The target is a DUF6504 domain-containing protein from Chloroflexota, possibly just one domain of it: MTRLLQPAERITVDLEDGAPVRFVWRGRDHRVLYLVNRWRADAEWWRVRQWREHYKLITDSGLLLVIYYDLSREAWYVQQVYD

The starting binder is an antibody Fv, with chains VH and VL: VH: EVQLVESGGGLVQPGGSLRLSCAASGFTISNYEMHWVRQAPGKGLEWVAYINAEGGSTSYADSVKGRFTISADTSKNTAYLQMNSLRAEDTAVYYCARLRVGAIPILGDDDDYWGQGTLVTVSS VL: DIQMTQSPSSLSASVGDRVTITCRASQSRGYYRAWYQQKPGKAPKLLIYSAKRLASGVPSRFSGSRSGTDFTLTISSLQPEDFATYYCQQSLFGGLITFGQGTKVEIK

Computed backbone of the complex, before any changes:
């Protein structure tokens, strides 16, 4: 079962060579164990660019979720959590 | 026993079209980024295109935008590169690759895999 | 627009030599930096990923490091099988990938 967060929740992400390896979400520390998938979303017909790079991850805390980097906001967000 | 097998290369005239195939076995392509990388004779590696079938994402090098289209057929576990309006500078060995992504392990095995390449020659 | 400048373009070395190859990226934000080895007629082989991590089966004489926009591949004691061409690689958002122009390591 999938839970889409509306609005997406801003997080702090630690990077290693540009890749997310750890984040803090809802006051808890999560270490990334596996990258399941990665993709980019953009909307070239939009006047305001919404460039996002999405990461589907498995964490040491047992989460399967999607986080993304929003290029225009220069910030990371949790978008979706799988149950 | 991961394998990537490219096919569809050959001799084609400038302005012509060619479709390359990358048949994958030992893994499911929809769970990974699939890439095409080319190498002109005696030259270095040049990234060409990328597809992530799960997210529906594609991206292209500037040198091929508008002429090449990457796609995937997940039922056949095969990625494709449709090459249109071919030019002499497109002459190269074309590799299909499943490339490692980032610092963290990919679910399943985390190695790079490359095919052996297929030669495309664009000549009049 | 990502630019990768790899140096030197070629070098001659003897077995046992220490070899260092450098890449400089035009942008400081480094995504997934890697080193590849390629021998004539063969597909490239991943040596180093994430700037300094060894790929599976790669001997410990290979090492990688990074400082800002620069990253290096070092072979501490060159072996006969290490004569090849080496490429650096960087990726950014959306699978955008750039390779360096290559460094050919030849027998002296």
């Amino acid at each position: 079962m999938t839970r889409l967060l509306q609005p997406a929740e801003r997080i702090t992400v630690d990077l290693e060579d540009g890749a997310p390896v750890r984040f803090v979400w809802r006051g808890r520390d999560h270490r990334v164990l596996y990258l399941v998938n990665r993709w980019r979303a953009d909307a070239e017909w939009w006047r305001v660019r919404q460039w996002r790079e999405h990461y589907k991850l498995i964490t040491d805390s047992g989460l399967l979720l999607v986080i993304y980097y929003d290029l225009s906001r220069e910030a990371w967000y949790v978008q979706q959590v799988y149950d | 026993e991961v394998q990537l097998v490219e096919s569809g290369g050959g001799l084609v005239q400038p302005g012509g079209s060619l479709r390359l195939s990358c048949a994958a076995s030992g893994f499911t392509i929809s769970n990974y980024e699939m890439h095409w990388v080319r190498q002109a004779p005696g030259k270095g590696l040049e990234w060409v295109a990328y597809i992530n079938a799960e997210g529906g994402s594609t991206s292209y090098a500037d040198s091929v935008k508008g002429r090449f289209t990457i796609s995937a057929d997940t039922s056949k576990n095969t990625a494709y590169l449709q090459m249109n309006s071919l030019r002499a500078e497109d002459t190269a060995v074309y590799y299909c690759a499943r490339l490692r992504v980032g610092a963290i392990p990919i679910l399943g095995d985390d190695d790079d895999y490359w095919g052996q390449g297929t030669l495309v020659t664009v000549s009049s | 627009d990502i630019q990768m400048t790899q140096s030197p373009s070629s070098l001659s070395a003897s077995v046992g030599d220490r070899v260092t190859i450098t890449c400089r990226a035009s942008q400081s934000r480094g995504y997934y930096r890697a080193w590849y080895q390629q021998k004539p007629g063969k597909a490239p082989k991943l040596l180093i990923y994430s700037a300094k991590r060894l790929a599976s089966g790669v001997p410990s004489r290979f090492s990688g490091s990074r400082s800002g926009t620069d990253f290096t591949l070092t072979i501490s004691s060159l072996q006969p099988e290490d004569f090849a061409t080496y490429y650096c690689q960087q990726s950014l958002f959306g699978g955008l990938i750039t390779f360096g122009q290559g460094t050919k390591v030849e027998i002296k």

Numbering runs sequentially along each chain. The site on the target covers the strand residues E16, A19, P20, L33 to R40 and E53 to I58, plus the loop residues D17, G18, V32 and L71. Nothing here is measured: every structure and binding effect is a computational prediction. The starting design, which has no reliable modelled placement on the target, is the current lead as we begin.

## Step 1: VH V101L

Imagine a binder that differs from the current lead only by VH V101L, in CDR-H3. How would its predicted affinity compare?

It is roughly unchanged. Leucine is one carbon larger than valine and similarly hydrophobic. Neither version settles into a trustworthy pose, so there are no contacts to compare. The starting design stays.

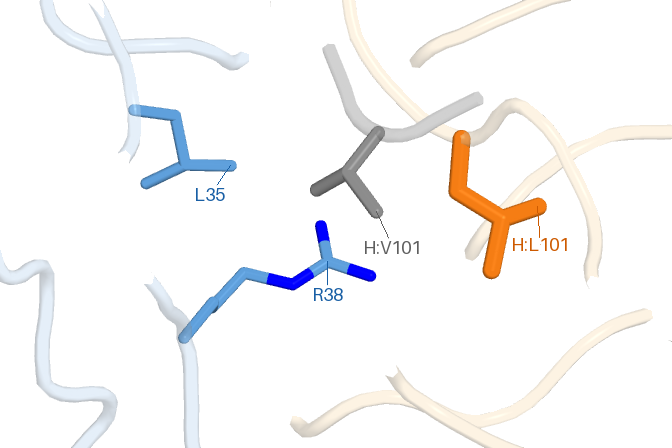
VH V101L near target L35 and R38, with the old side chain in gray, the new one in orange and target residues in blue. These views use one predicted model apiece and draw its polar contacts as dashes; a bond that most other predictions lack is treated as absent in the text.

## Step 2: VH V101L and VL Y31T

Is VH V101L/VL Y31T expected to retain less affinity than the current lead?

No, it is predicted to retain about the same. The added mutation swaps a large aromatic ring in CDR-L1 for a small polar group. The placement remains uncertain, and neither mutation is kept.

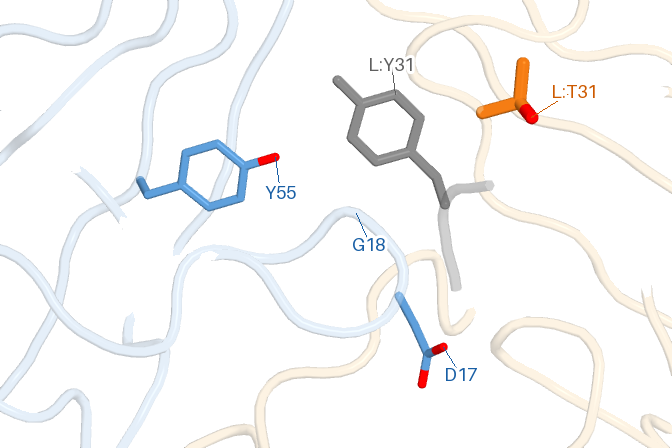
VL Y31T with target D17, G18 and Y55.

## Step 3: VH A103P

Would VH A103P count as an affinity-maturing mutation in the model?

Yes, predicted affinity rises. The binder now has a defined pose, with this CDR-H3 proline resting against target D17 and A19. Proline restricts the backbone and offers a compact nonpolar ring, so it may hold the loop in a shape that fits the site. This variant becomes the current lead.

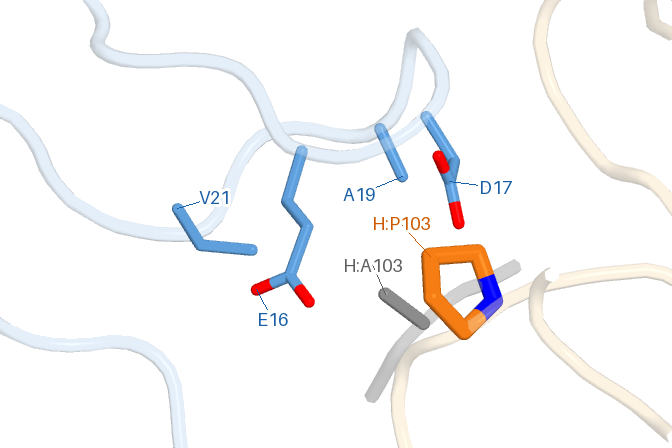
VH A103P with target E16, D17, A19 and V21.

## Step 4: VL R29K

Does VL R29K leave the target bound more firmly in the prediction?

No, about as firmly. The CDR-L1 arginine only grazes target Y69, and lysine makes no lasting contact. Elsewhere, VH P103 gains packing on target E16 while VH S57 loses it on target W39. Swapping positive side chains at the rim seems to matter little, and the lead is unchanged.

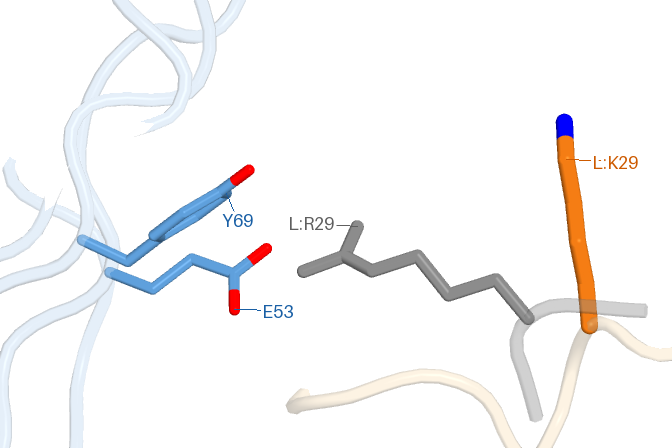
VL R29K with target E53 and Y69.

## Step 5: VH P105Q and VL L96F

Can I order VH P105Q/VL L96F without expecting to lose binding?

No, binding is predicted to drop. In the current lead, VH P105 in CDR-H3 lies against target Y34 and forms a backbone-to-backbone hydrogen bond with target L35. VL L96 in CDR-L3 just brushes target R40. With both mutations, the pose becomes unreliable. Flexible, polar glutamine could loosen the loop, or phenylalanine could crowd its neighbours; the pair cannot tell us which. Both are dropped.

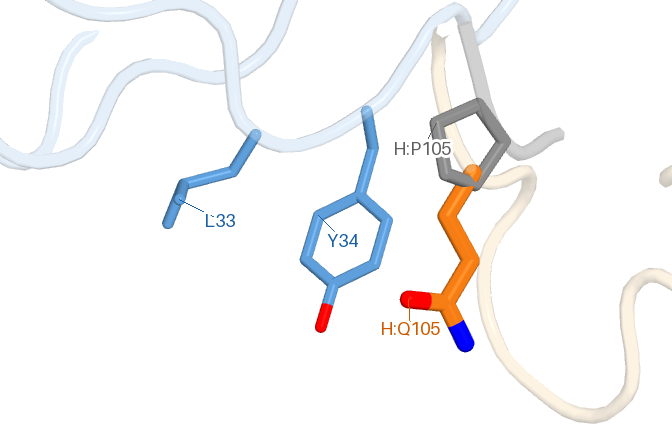
VH P105Q with target L33 and Y34.

## Step 6: VH Y50D and VL G30P

Do the predictions put VH Y50D/VL G30P into the affinity-maturation round?

It is optional, as modelled binding seems unaffected. In CDR-H2, a tyrosine that skims target R38, W39 and R40 becomes an aspartate that forms a salt bridge with R40. In CDR-L1, a glycine that skims target D17 and G18 becomes a proline that packs against G18 and shares a backbone hydrogen bond with it.

However, VH E33, VH S57 and VL Y31 lose their packing on target R38, W39 and G18, respectively. Gains and losses may simply cancel. The current lead stands.

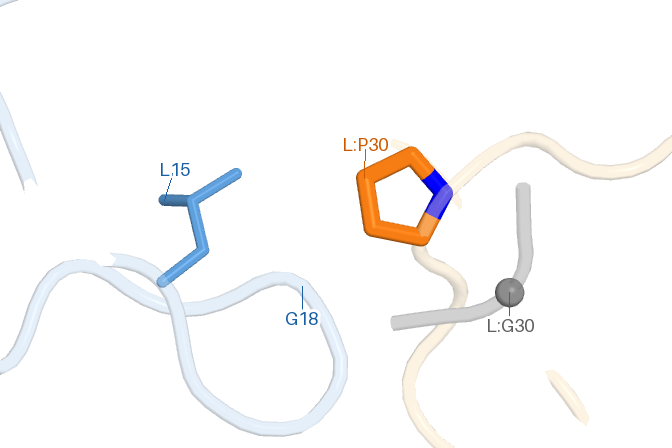
VL G30P with target L15 and G18.

## Step 7: VH S57I and VL Y31K

Picture the current lead with VH S57I/VL Y31K. How would its computed affinity compare?

It is lower. VH S57 in CDR-H2 sits against target W39 and hydrogen-bonds to the backbone of target R40, while VL Y31 packs on target G18 and bonds to it backbone to backbone. The variant has no dependable pose. Isoleucine lacks serine's hydroxyl, and lysine replaces a ring with a flexible charge. Either could be responsible, and neither is kept.

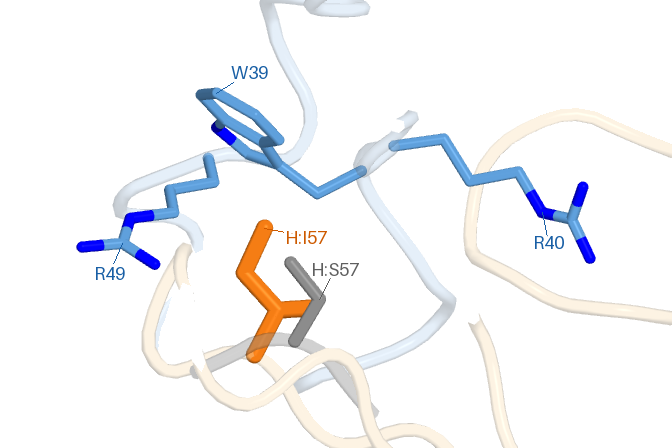
VH S57I with target W39, R40 and R49.

## Step 8: VL S91R

Is the VL S91R variant expected to retain less affinity?

Yes, the model has it retaining less. This small CDR-L3 serine lightly touches target R38, and with arginine in its place the binder loses its defined pose. A long, positive side chain beside another arginine plausibly brings both crowding and repulsion. Serine stays.

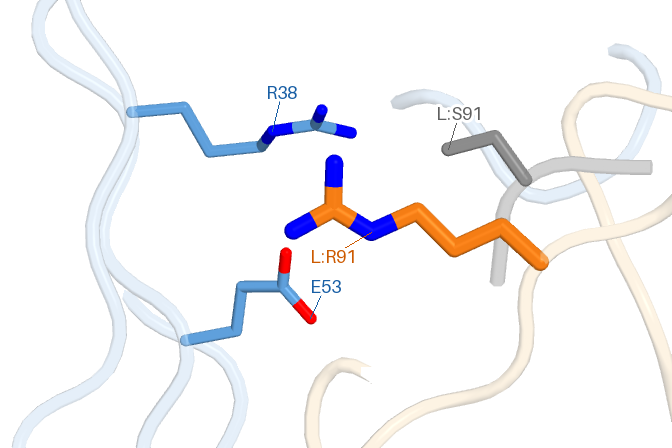
VL S91R with target R38 and E53.

## Step 9: VH E54Y

Would VH E54Y mature the modelled affinity?

No, predicted affinity stays flat. The CDR-H2 glutamate packs against and hydrogen-bonds to target N37, and forms a salt bridge with target K56. Tyrosine gives up those polar bonds but lays its ring against N37 and target W39. This looks like an even trade, and the glutamate remains.

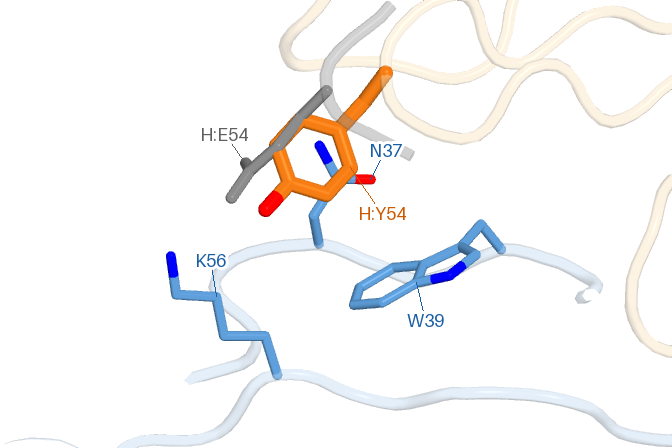
VH E54Y with target N37, W39 and K56.

## Step 10: VH G102T and VL R29K

I'm curious: is VH G102T/VL R29K predicted to hold the target more firmly?

Yes, the computed grip is firmer. The CDR-H3 glycine has no stable contact, whereas threonine packs against target L35. VL K29 again gives up the light touch on target Y69. VL G30 gains a backbone hydrogen bond with target G18 as VL Y31 stops packing there.

Since VL R29K alone makes little difference on the same lead, threonine is the likelier cause, perhaps by covering the hydrophobic L35 and steadying the loop. Both mutations are carried forward.

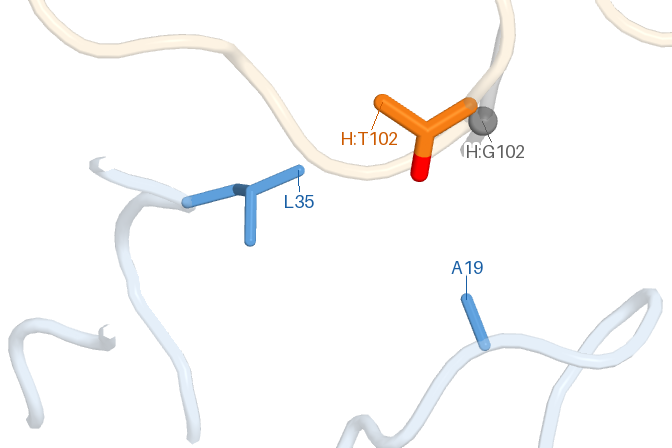
VH G102T with target A19 and L35.

## Step 11: VH I106L

Can I order VH I106L without expecting weaker binding?

Yes, binding is predicted to improve. The CDR-H3 isoleucine only grazes target Y34 and L35, while leucine packs properly against L35. VL F93 also gains a backbone hydrogen bond to target R40. The two side chains are isomers, so the benefit probably comes from shape: leucine branches farther from the backbone. It joins the current lead.

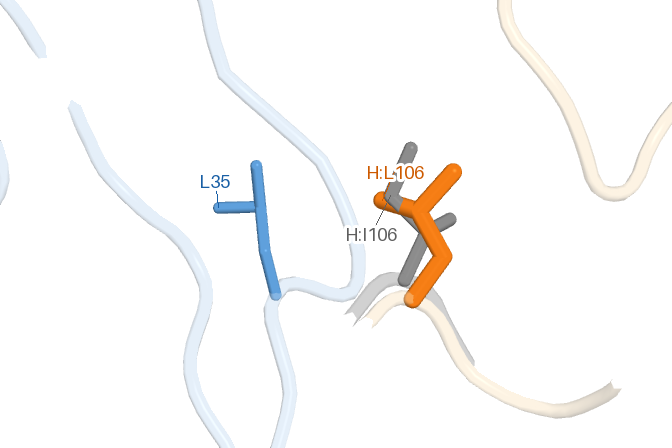
VH I106L with target L35.

## Step 12: VL R33F

On computed binding, should VL R33F go into the maturation round?

No, it appears to undermine modelled binding. Neither side chain at this CDR-L1 position keeps contact with the target, so any effect is presumably indirect. VL G30 loses its bond to target G18, and VL F93 loses its bond and packing with target R40. VH N52 and VH S57 gain packing on target W39 and R40, evidently too little to compensate. Arginine stays.

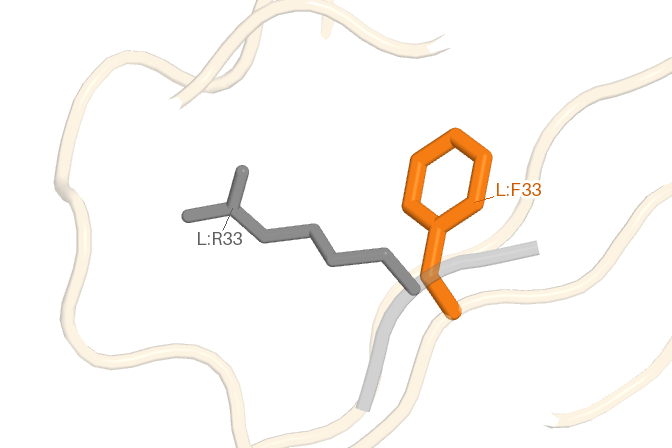
VL R33F, with no target residue close enough to be drawn.

## Step 13: VL G94I

Suppose the only difference from the current lead is VL G94I. How would predicted affinity compare?

It is higher. The CDR-L3 glycine makes no persistent contact. Isoleucine nestles against target R38, W39, R40, E53 and Y55, and its backbone hydrogen-bonds to R40 and E53. Neighbouring VL F93 lets go of R40 and packs on target W51.

Even charged residues have nonpolar stems, and these, together with the aromatic residues, seem to form a patch that a branched hydrophobic side chain can fill. The mutation is adopted.

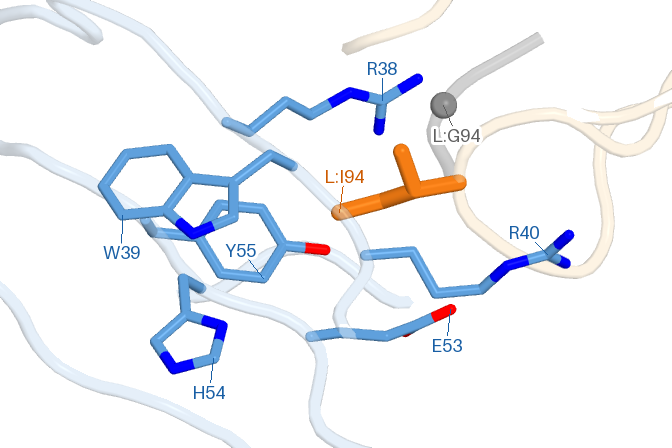
VL G94I with target R38, W39, R40, E53, H54 and Y55.

## Step 14: VL G95Y

Is VL G95Y expected to retain less affinity than the current lead?

Yes, it retains less in the prediction. Unlike the glycine, tyrosine packs against target R40. But VL I94 loses its backbone bonds to target R40 and E53, and VL F93 leaves target W51. Glycine may allow the turn that positions these CDR-L3 neighbours, and it is retained.

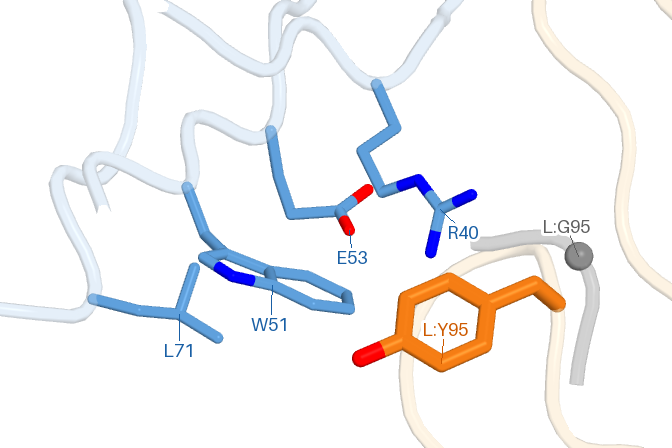
VL G95Y with target R40, W51, E53 and L71.

## Step 15: VL Y31S and VL A51T

Would the model count VL Y31S/A51T as affinity-maturing?

Yes, computed affinity improves. In CDR-L2, VL A51 scarcely reaches target D17, whereas threonine hydrogen-bonds to it through both backbone and side chain. At VL 31, tyrosine brushes D17 and serine brushes D17 and target G18. VH P103 stops packing on D17, and VL G30 loses its bond to G18.

A hydroxyl suits aspartate's carboxylate, and the smaller serine may make room, but their contributions cannot be separated. Both are kept.

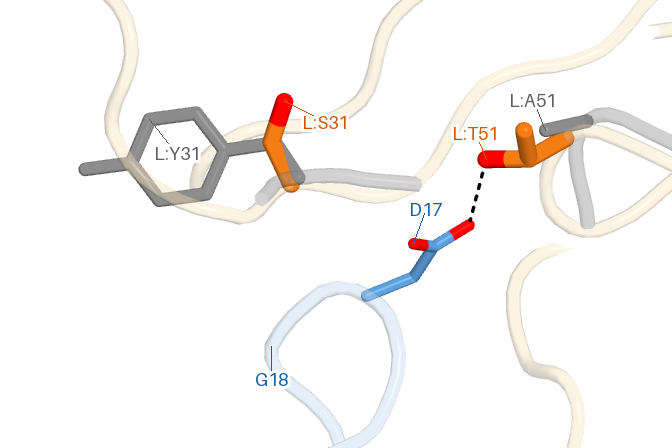
VL A51T/Y31S with target D17 and G18.

## What the predictions favor

The best design carries VH G102T/A103P/I106L and VL R29K/Y31S/A51T/G94I. It has a well-defined modelled interface and is predicted to bind far better than the start.

Its sequence is: VH: EVQLVESGGGLVQPGGSLRLSCAASGFTISNYEMHWVRQAPGKGLEWVAYINAEGGSTSYADSVKGRFTISADTSKNTAYLQMNSLRAEDTAVYYCARLRVTPIPLLGDDDDYWGQGTLVTVSS VL: DIQMTQSPSSLSASVGDRVTITCRASQSKGSYRAWYQQKPGKAPKLLIYSTKRLASGVPSRFSGSRSGTDFTLTISSLQPEDFATYYCQQSLFIGLITFGQGTKVEIK

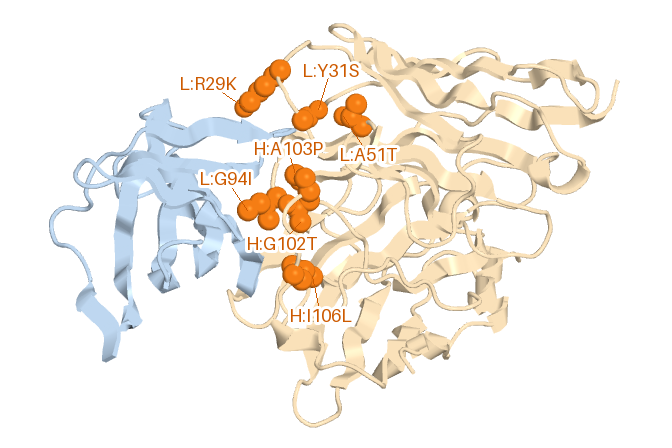
The whole final complex, with the target in pale blue, the binder in pale orange and side chains that differ from the start as orange spheres.

The predictions favor a firm, hydrophobic CDR-H3 over target A19, P20, V32, Y34, L35 and I58. That means prolines at VH 103 and 105, aliphatic side chains at VH 104, 106 and 107, and probably threonine at VH 102.

Around target R38 to R40, E53 and Y55, they favor a branched hydrophobic residue at VL 94, with VL F93 covering target E53 and L71 and glycine kept at VL 95. VH E33 pairs with target R38, and the polar VH N52, E54 and S57 bond to target N37 and the nearby backbone, although tyrosine does about as well at VH 54.

The target's acidic E16 and D17 call for positive charges and hydrogen-bond donors. VL R53 and framework VL R66 supply the salt bridges, while VL S50, VL T51 and the VL Y32 backbone bond to D17.

The predictions argue against arginine at VL 91, beside target R38, and against aromatic rings at VL 33 or 95. They also disfavor the pairs VH P105Q/VL L96F and VH S57I/VL Y31K. A new contact is worth judging by what it displaces from its neighbours.